Mutating a minibinder against a bacterial Swt1-like HEPN domain-containing protein

Target sequence: MAALYVAFFCLENAVRDLISERLLERKGINWWDECVSPKIKRDVESLKVKEEKNKYHAQRSPALIGYTMFGNLAQIIINNWQEFSDLFPDQAWITSRFNDLEMSRNIIMHTGILPDIEIERIESIVRDWIRQVG

Starting binder sequence: SPEDEARAREVAERLAAFLRANRDAPPSEALEREFERLYREVLEALERAPEGRDWALELIEEEIARSPMFLQMFLRIFLRMR

Predicted starting complex, target first:
């Protein structure tokens, strides 16, 4: 389970890095305001306020994208598809995998345990990511 | 036990220091092998001191997040450990 937690963390941050680098390069320094939907901005702000009420204990990130989850990340990619379409075969590739990741994280959060078959799905997704982007 | 917790902190701090010291290093197989070796030590220590898991992982994750190289290395390490 410890390795799985770190794998989710690494994958989330790899996706965040890809989005940040690509959109900064192509849209400029105001990419967050220009490319991210109002709903995602609100979700991020709500989580940021909640985290600020607690001592820093998870990750310290000055960047707003650091507060996004896999569902948010998928929507950012899909909503800006022309900036990412060279890396991925289609939008379904993103939505299918990121939805699975989001569901698996929710299972872990509720039970603390992920069945072996779900772990194998995560491994498959990690392998697919490395193939496409790594 | 307090001894097991102290060991878990020690190995987690050693891995974090390794990541910090090598954040700007070029990718290499040797670097990835050392990362994997240190991470396996952390996992072994956490088996004996599971109550230390949250802070040990948080410490390590903070350093990994500062380097795209280490994010990718960890994903490869993860696949090898499975």
């Amino acid at each position: 389970m410890a390795a799985l937690y770190v794998a989710f963390f690494c994958l989330e941050n790899a996706v965040r890095d890809l989005i940040s680098e690509r959109l900064l390069e192509r849209k400029g320094i105001n990419w967050w305001d220009e490319c991210v939907s109002p709903k995602i901005k609100r979700d991020v702000e709500s989580l940021k306020v909640k985290e600020e009420k607690n001592k820093y204990h998870a990750q310290r990130s000055p960047a707003l994208i650091g507060y996004t989850m896999f569902g948010n990340l998928a929507q950012i990619i899909i909503n800006n598809w022309q900036e990412f379409s060279d890396l991925f075969p289609d939008q379904a590739w993103i939505t299918s995998r990121f939805n699975d990741l989001e569901m698996s994280r929710n299972i872990i959060m509720h039970t603390g345990i992920l069945p072996d078959i779900e772990i194998e799905r995560i491994e498959s997704i990690v392998r697919d990511w490395i193939r496409q982007v790594g | 036990s307090p001894e097991d917790e102290a060991r878990a902190r020690e190995v987690a701090e050693r891995l974090a220091a390794f990541l910090r010291a090598n954040r700007d290093a070029p990718p290499s197989e040797a670097l990835e092998r050392e990362f994997e070796r240190l991470y396996r030590e952390v996992l072994e220590a956490l088996e004996r001191a599971p109550e230390g898991r949250d802070w040990a992982l948080e410490l390590i994750e903070e350093e990994i997040a500062r380097s795209p190289m280490f994010l990718q290395m960890f994903l490869r390490i993860f696949l090898r450990m499975r």

All structures and changes in binding described here are computed predictions, and none has been measured.

1. The variant p.Tyr39Arg/p.Glu58Asp/p.Leu75Glu is strongly disfavored by the calculation relative to the starting binder, which remains the parent sequence. In the parent, Tyr39 on helix 2 hydrogen-bonds to the backbone of target Ala3 and rests against Ala3 and Val6. Leu75 on helix 4 sits among target Ala7, Cys10, Leu11 and Val126, while Glu58 on helix 3 makes no lasting contact. The variant cannot be placed reliably on the target. Putting charges against nonpolar surface is the likely cause, since they must shed water without gaining a partner, but the mutations are not tested separately.

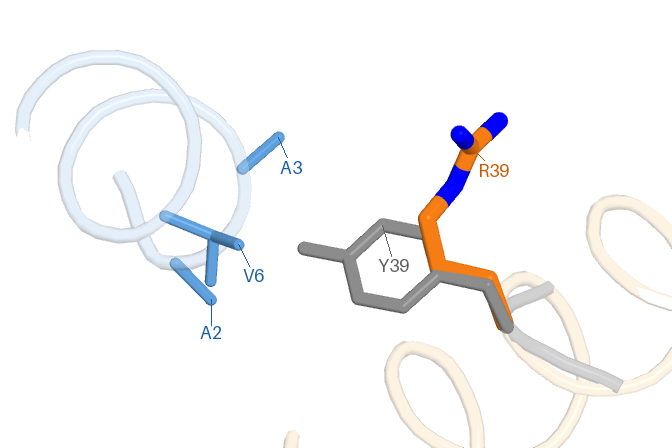
The p.Tyr39Arg site is overlaid on the parent's pose, with the old side chain in gray, the new one in orange and target Ala2, Ala3 and Val6 in blue. Dashes in these pictures mark polar contacts in a single prediction; some don't hold up in repeat predictions, and the text doesn't count them.

2. With p.Pro68Thr, the binder is predicted to bind more tightly than the parent sequence. Pro68, on helix 4, only grazes target Asp17, whereas threonine forms a hydrogen bond with it. Proline has no donor to offer a carboxylate, so the new bond is a reasonable explanation for the gain. Binder Glu61 loses its contact with target Val6 along the way. Thr68 is carried forward.

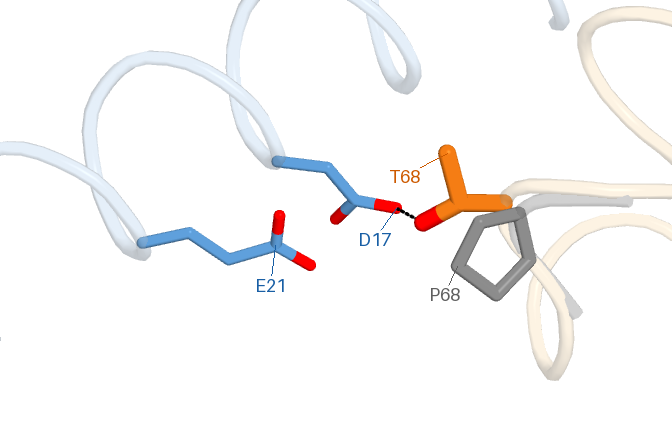
The p.Pro68Thr mutation is shown with target Asp17 and Glu21.

3. The mutation p.Leu75Val comes out far behind in the prediction. In the parent sequence, Leu75 reaches target Ala7, Cys10, Leu11, Val126 and Ile130. Valine keeps Cys10, Val126 and Ile130 but gives up Ala7 and Leu11, and binder Tyr39 no longer rests against target Ala3. Valine is a carbon shorter and branches next to the backbone, so it probably leaves part of this hydrophobic site unfilled. Leucine stays.

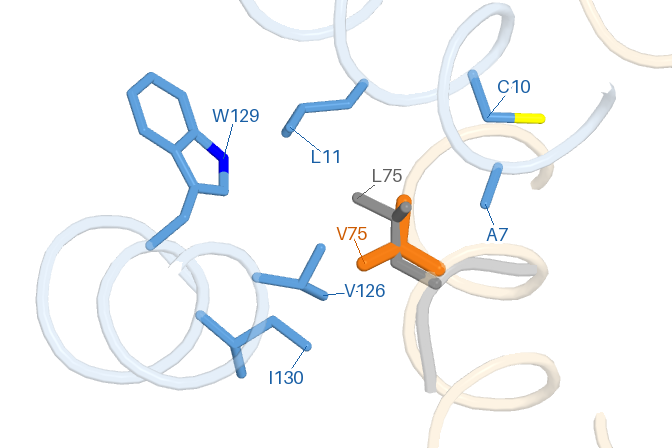
The p.Leu75Val mutation is shown among target Ala7, Cys10, Leu11, Val126, Trp129 and Ile130.

4. On helix 3, p.Arg53Ile/p.Glu61Ile/p.Ala65Trp scores far below the parent sequence and is dropped. Binder position 53 only brushes the target's N-terminus with either side chain, and position 61 keeps its contact with target Phe9. Trp65 touches Phe9 as alanine does and extends to target Ser61, while binder Ile64 loses target Cys10. These modest changes do not readily explain so large a drop. The indole may be too bulky for a site that holds a methyl group, though its effect cannot be separated from the others.

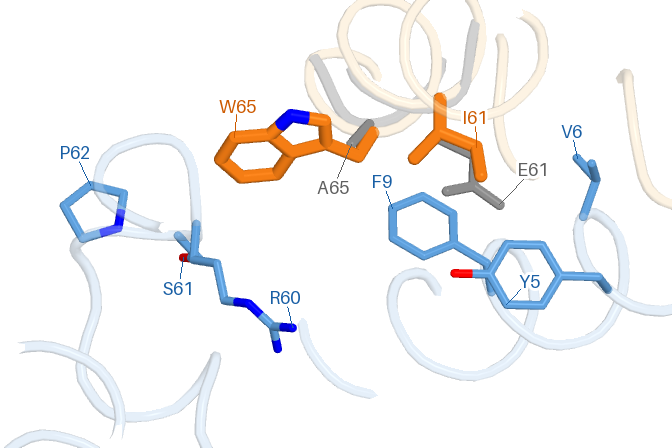
The p.Glu61Ile/p.Ala65Trp pair is shown with target Tyr5, Val6, Phe9, Arg60, Ser61 and Pro62.

5. The combination p.Glu61Val/p.Ile64Arg/p.Arg76Phe is predicted to bind much more weakly, so the parent sequence stands. Before the change, Glu61 and Ile64 on helix 3 lie against target Phe9 and Cys10, respectively, and Arg76 on helix 4 skims target Ile130. Afterward there is no dependable model of the complex from which to read contacts. One suspect is Arg64, which puts a long, charged side chain where a compact hydrophobic one faces the target.

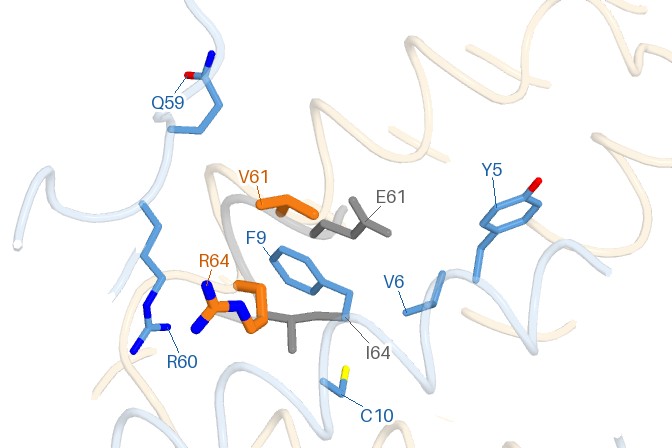
The p.Glu61Val/p.Ile64Arg pair is overlaid on the parent's pose near target Tyr5, Val6, Phe9, Cys10, Gln59 and Arg60.

6. The calculation favors p.Gln72His over the parent sequence. Gln72, on helix 4, makes only glancing contact with Val133 and Gly134 at the target's C-terminus. Histidine settles against Gly134 and hydrogen-bonds to target Trp129. Its ring can donate or accept a hydrogen bond and is less flexible than glutamine's side chain, which may help it hold a polar contact beside the hydrophobic patch. His72 joins Thr68 in the parent.

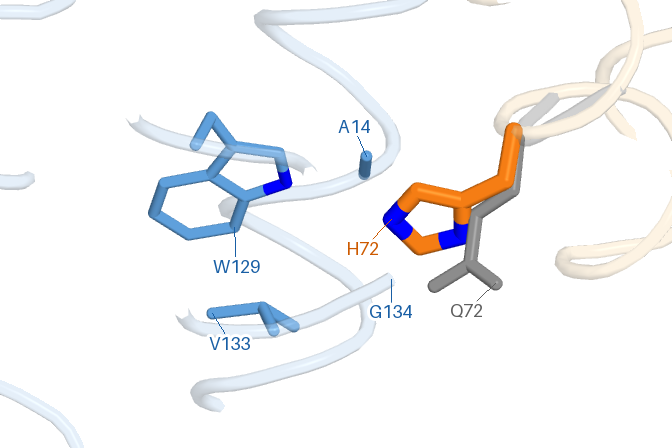
The p.Gln72His mutation is shown with target Ala14, Trp129, Val133 and Gly134.

7. The variant p.Leu75Ile scores far below the parent sequence and is not kept. Isoleucine retains target Cys10, Leu11, Val126 and Ile130 but misses Ala7, and a new contact between binder His72 and target Ala14 does not compensate. Leucine and isoleucine are isomers, which points to shape as the issue. Both isoleucine and valine branch at the beta carbon and both lose Ala7, suggesting that the site needs leucine's more distant branch. Their lower preference for helices may also contribute.

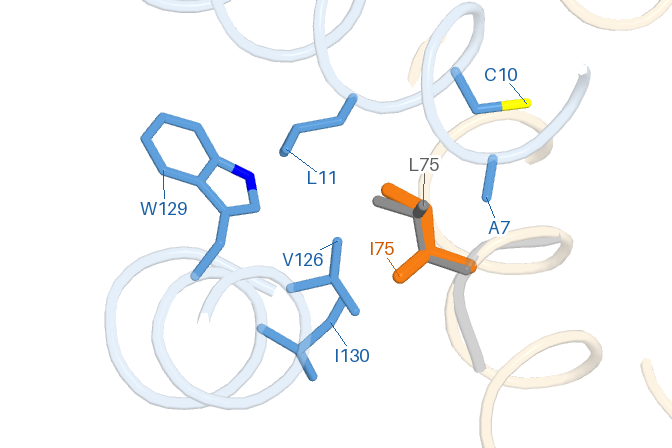
The p.Leu75Ile mutation appears among target Ala7, Cys10, Leu11, Val126, Trp129 and Ile130.

8. With p.Glu61Tyr, the binder comes out behind in the prediction, and the parent sequence is unchanged. Tyrosine keeps glutamate's contact with target Phe9 and adds Val6. Elsewhere on helix 3, Leu57 loses target Val6 and Ile64 loses target Cys10. An aromatic ring looks like a natural partner for Phe9, but it may crowd its own neighbors here. The contacts alone do not settle the cause.

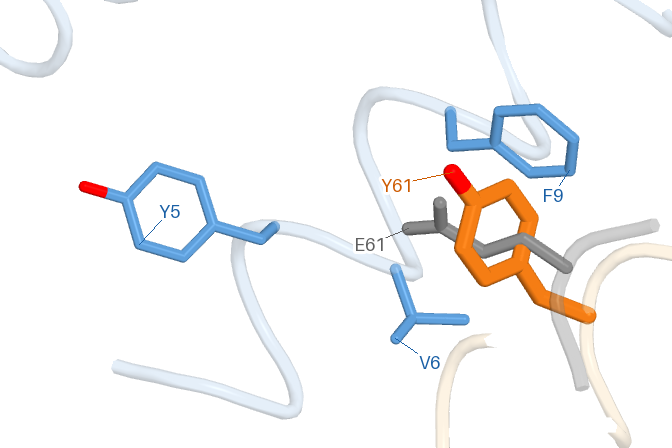
The p.Glu61Tyr mutation is shown beside target Tyr5, Val6 and Phe9.

9. Near the binder's C-terminus, p.Arg76His/p.Leu79Tyr/p.Arg82Tyr is heavily disfavored by the calculation and is set aside. Position 76 stays marginal to the interface. Leu79 lies against target Glu123, Val126 and Arg127, whereas Tyr79 meets Arg127 and Ile130. In the terminal loop, Tyr82 still touches target Glu123 but cannot reproduce arginine's salt bridge. Binder Phe78 gains target Val126, but His72 loses its hydrogen bond, and Leu57 and Leu71 lose target Val6 and Ala14, respectively. Giving up the salt bridge and hydrogen bond plausibly matters, although no single mutation can be blamed.

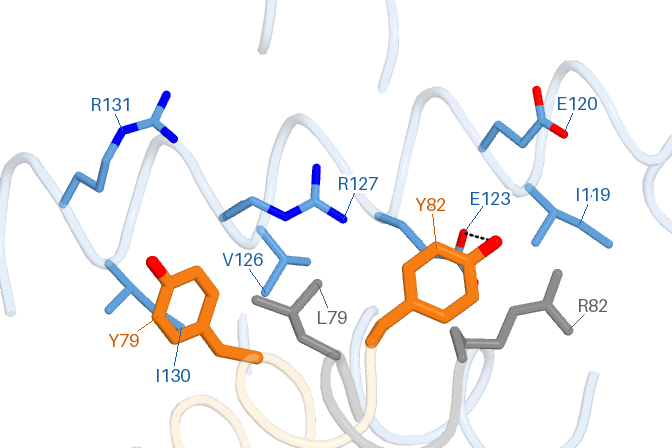
The p.Leu79Tyr/p.Arg82Tyr pair is shown with target residues including Glu123, Val126, Arg127 and Ile130.

10. The mutation p.Leu71Lys scores about level with the parent sequence. On helix 4, lysine preserves leucine's contacts with target Cys10, Asn13 and Ala14 and adds a salt bridge to Asp17, while binder Leu57 loses target Val6. Lysine's hydrocarbon stem seems able to stand in for leucine. The salt bridge may do little more than repay the cost of ordering a flexible chain and stripping water from the charges. The parent keeps Leu71.

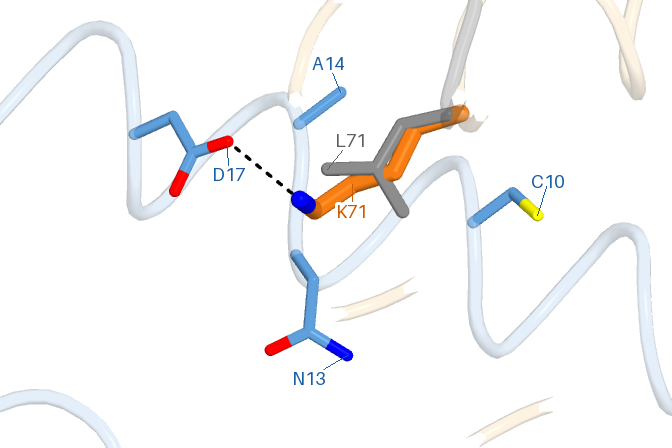
The p.Leu71Lys mutation is shown with target Cys10, Asn13, Ala14 and Asp17.

11. The variant p.Phe78Met is predicted to bind more weakly than the parent sequence and is not carried forward. Phe78, on helix 4, covers target Ala3, Leu4, Ala7 and Glu123. Methionine holds Ala7 and Glu123 and picks up Val126, but lets go of Ala3 and Leu4. A slim, flexible chain probably spans the target's N-terminal and C-terminal helices less well than a broad ring does.

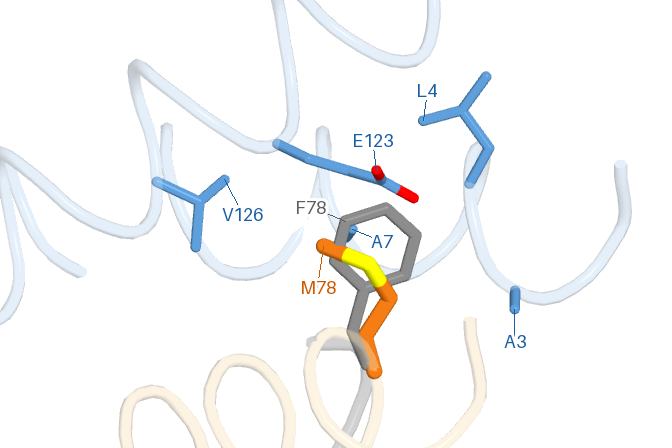
The p.Phe78Met mutation appears with target Ala3, Leu4, Ala7, Glu123 and Val126.

12. The combination p.Glu61Lys/p.Phe74Leu/p.Phe78Trp comes out ahead in the prediction and becomes the parent sequence. Lys61 still touches target Phe9, and Leu74 on helix 4 meets target Val6, Ala7 and Cys10 just as phenylalanine does. Trp78 keeps all of Phe78's partners and adds target Ile122 and Val126. Binder Tyr39 gains target Val6, while Leu57, Ile64 and Leu75 loosen from target Val6, Cys10 and Ile130, respectively. The indole's wider coverage is an appealing explanation and fits the methionine result, but the charge reversal at 61 or the smaller residue at 74 could also contribute. The same losses at Leu57 and Ile64 occur in variant 8, so they are unlikely to explain that result by themselves.

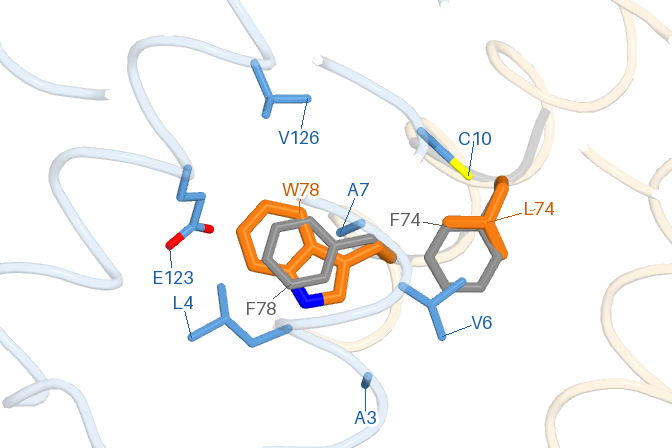
The p.Phe74Leu/p.Phe78Trp pair is shown with target Ala3, Leu4, Val6, Ala7, Cys10, Glu123 and Val126.

13. The calculation strongly disfavors p.Leu57Lys/p.Glu62Trp/p.Leu71Tyr, leaving the parent sequence in place. On helix 3, position 57 trades target Ala2 for Tyr5, and position 62 has no stable contact before or after. Tyr71 keeps target Cys10, Asn13 and Ala14 and also reaches Phe9. Binder Ala65 loses Phe9, while Ile64 regains target Cys10. Tyrosine may disturb the fit around Phe9, or lysine may suit the nonpolar spot at 57 poorly, but the contacts give no clear reason for a loss this large.

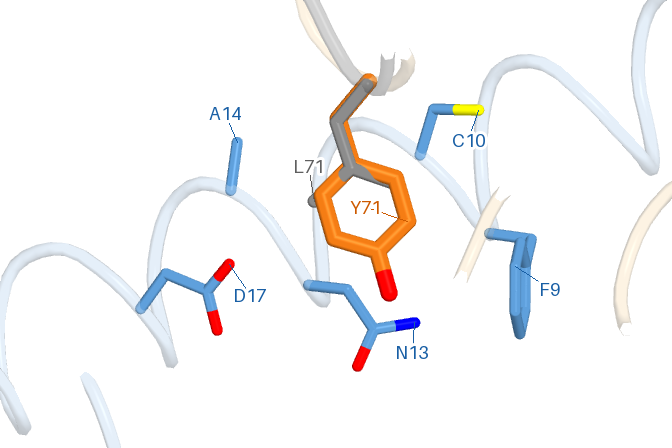
The p.Leu71Tyr mutation is shown with target Phe9, Cys10, Asn13, Ala14 and Asp17.

14. With p.Glu62Asp/p.Leu74Ile/p.Leu75Glu, the binder scores far below the parent sequence, which is retained. In the parent, Glu62 has no steady partner, Leu74 lies against target Val6, Ala7 and Cys10, and Leu75 nestles among target Ala7, Cys10, Leu11 and Val126. The variant yields no trustworthy binding arrangement. It shares Glu75 with variant 1, which ends the same way, so a carboxylate in this hydrophobic site is the leading suspect, though neither variant isolates it.

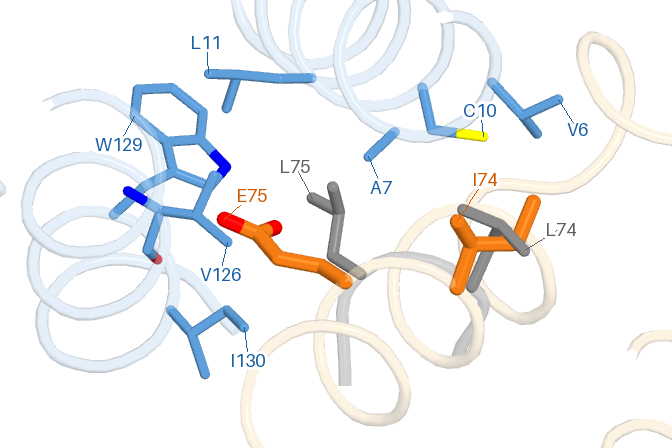
The p.Leu74Ile/p.Leu75Glu pair is overlaid on the parent's pose near target residues including Val6, Ala7, Cys10, Leu11 and Val126.

15. On its own, p.Ile64Arg comes out far behind in the prediction and is discarded. Ile64 only lightly touches target Val6 and Cys10 in the current parent sequence, and arginine makes no lasting contact. The effects spread to binder Leu57, Ala65 and Leu74, which lose target Ala2, Phe9 and Ala7, respectively. Isoleucine may therefore help position helices 3 and 4 despite its small direct role. This also supports the suspicion raised in variant 5.

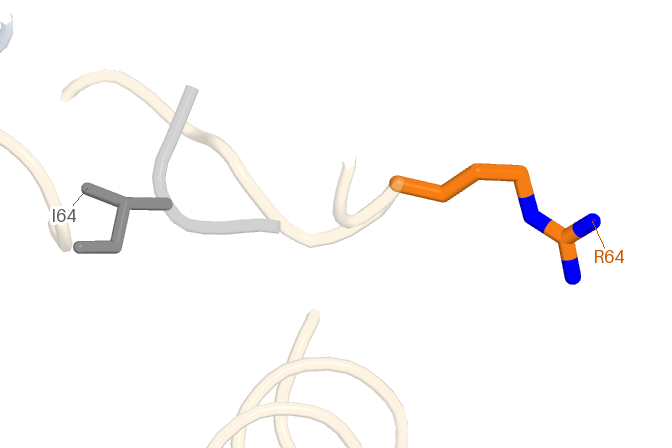
The p.Ile64Arg site is shown with the parent overlaid on the variant's pose and no target residue near enough to draw.

16. The variant p.Tyr39Pro is predicted to bind far more weakly than the parent sequence, so tyrosine stays. Tyr39 leans on target Val6, while proline finds no steady partner. The binder shifts on the target, and its Leu57 loses target Ala2. Proline removes the aromatic ring and also lacks the backbone NH that a helix uses for hydrogen bonding, so lost packing and distortion of helix 2 are both plausible causes.

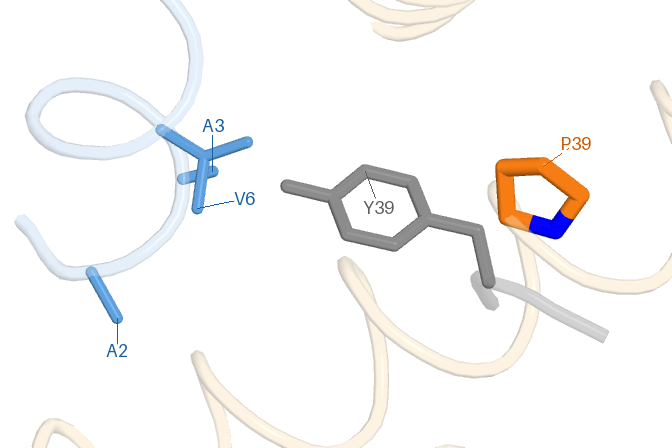
The p.Tyr39Pro mutation is shown near target Ala2, Ala3 and Val6.

The best design overall is variant 12: SPEDEARAREVAERLAAFLRANRDAPPSEALEREFERLYREVLEALERAPEGRDWALELIKEEIARSTMFLHMLLRIWLRMR

It carries p.Glu61Lys/p.Pro68Thr/p.Gln72His/p.Phe74Leu/p.Phe78Trp relative to the starting binder. It is predicted to bind much more tightly than that sequence, and its interface is modelled with confidence.

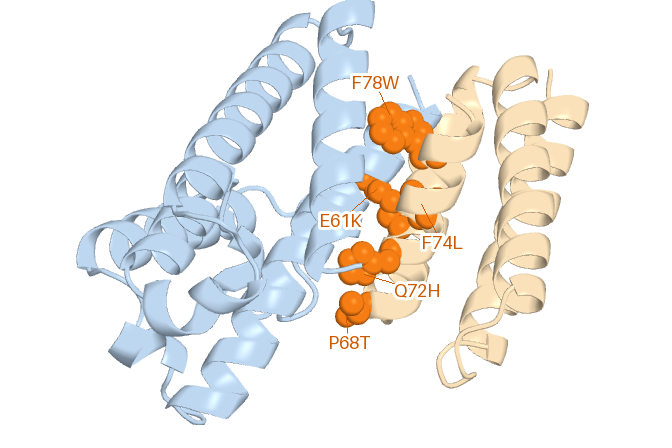
The final complex is shown with the target in pale blue, the binder in pale orange and the side chains that differ from the start as orange spheres.

For this target, the predictions favor a binder helix that fills the largely nonpolar surface formed by target Ala3, Leu4, Val6, Ala7, Cys10, Leu11, Ile122 and Val126. On the binder, that means leucine at 75 and a broad aromatic at 78, with Trp78 favored in the company of Leu74 and Lys61. Leu71 and Leu79 extend this face, and lysine does about as well at 71. Tyr39, Leu43, Leu57, Lys61 and Ala65 add contacts from helices 2 and 3, apparently supported by a hydrophobic residue at 64.

Around that patch, the predictions favor polar partners: binder Thr68 for target Asp17 and binder His72 for target Trp129, each supported by a single mutation. The best design also keeps the salt bridge from binder Arg82 to target Glu123, which is never tested alone.

The predictions disfavor beta-branched residues at binder position 75, methionine at 78, tyrosine at 61, arginine at 64 and proline at 39. Glutamate at 75 is probably also one to avoid, although it appears only in combinations.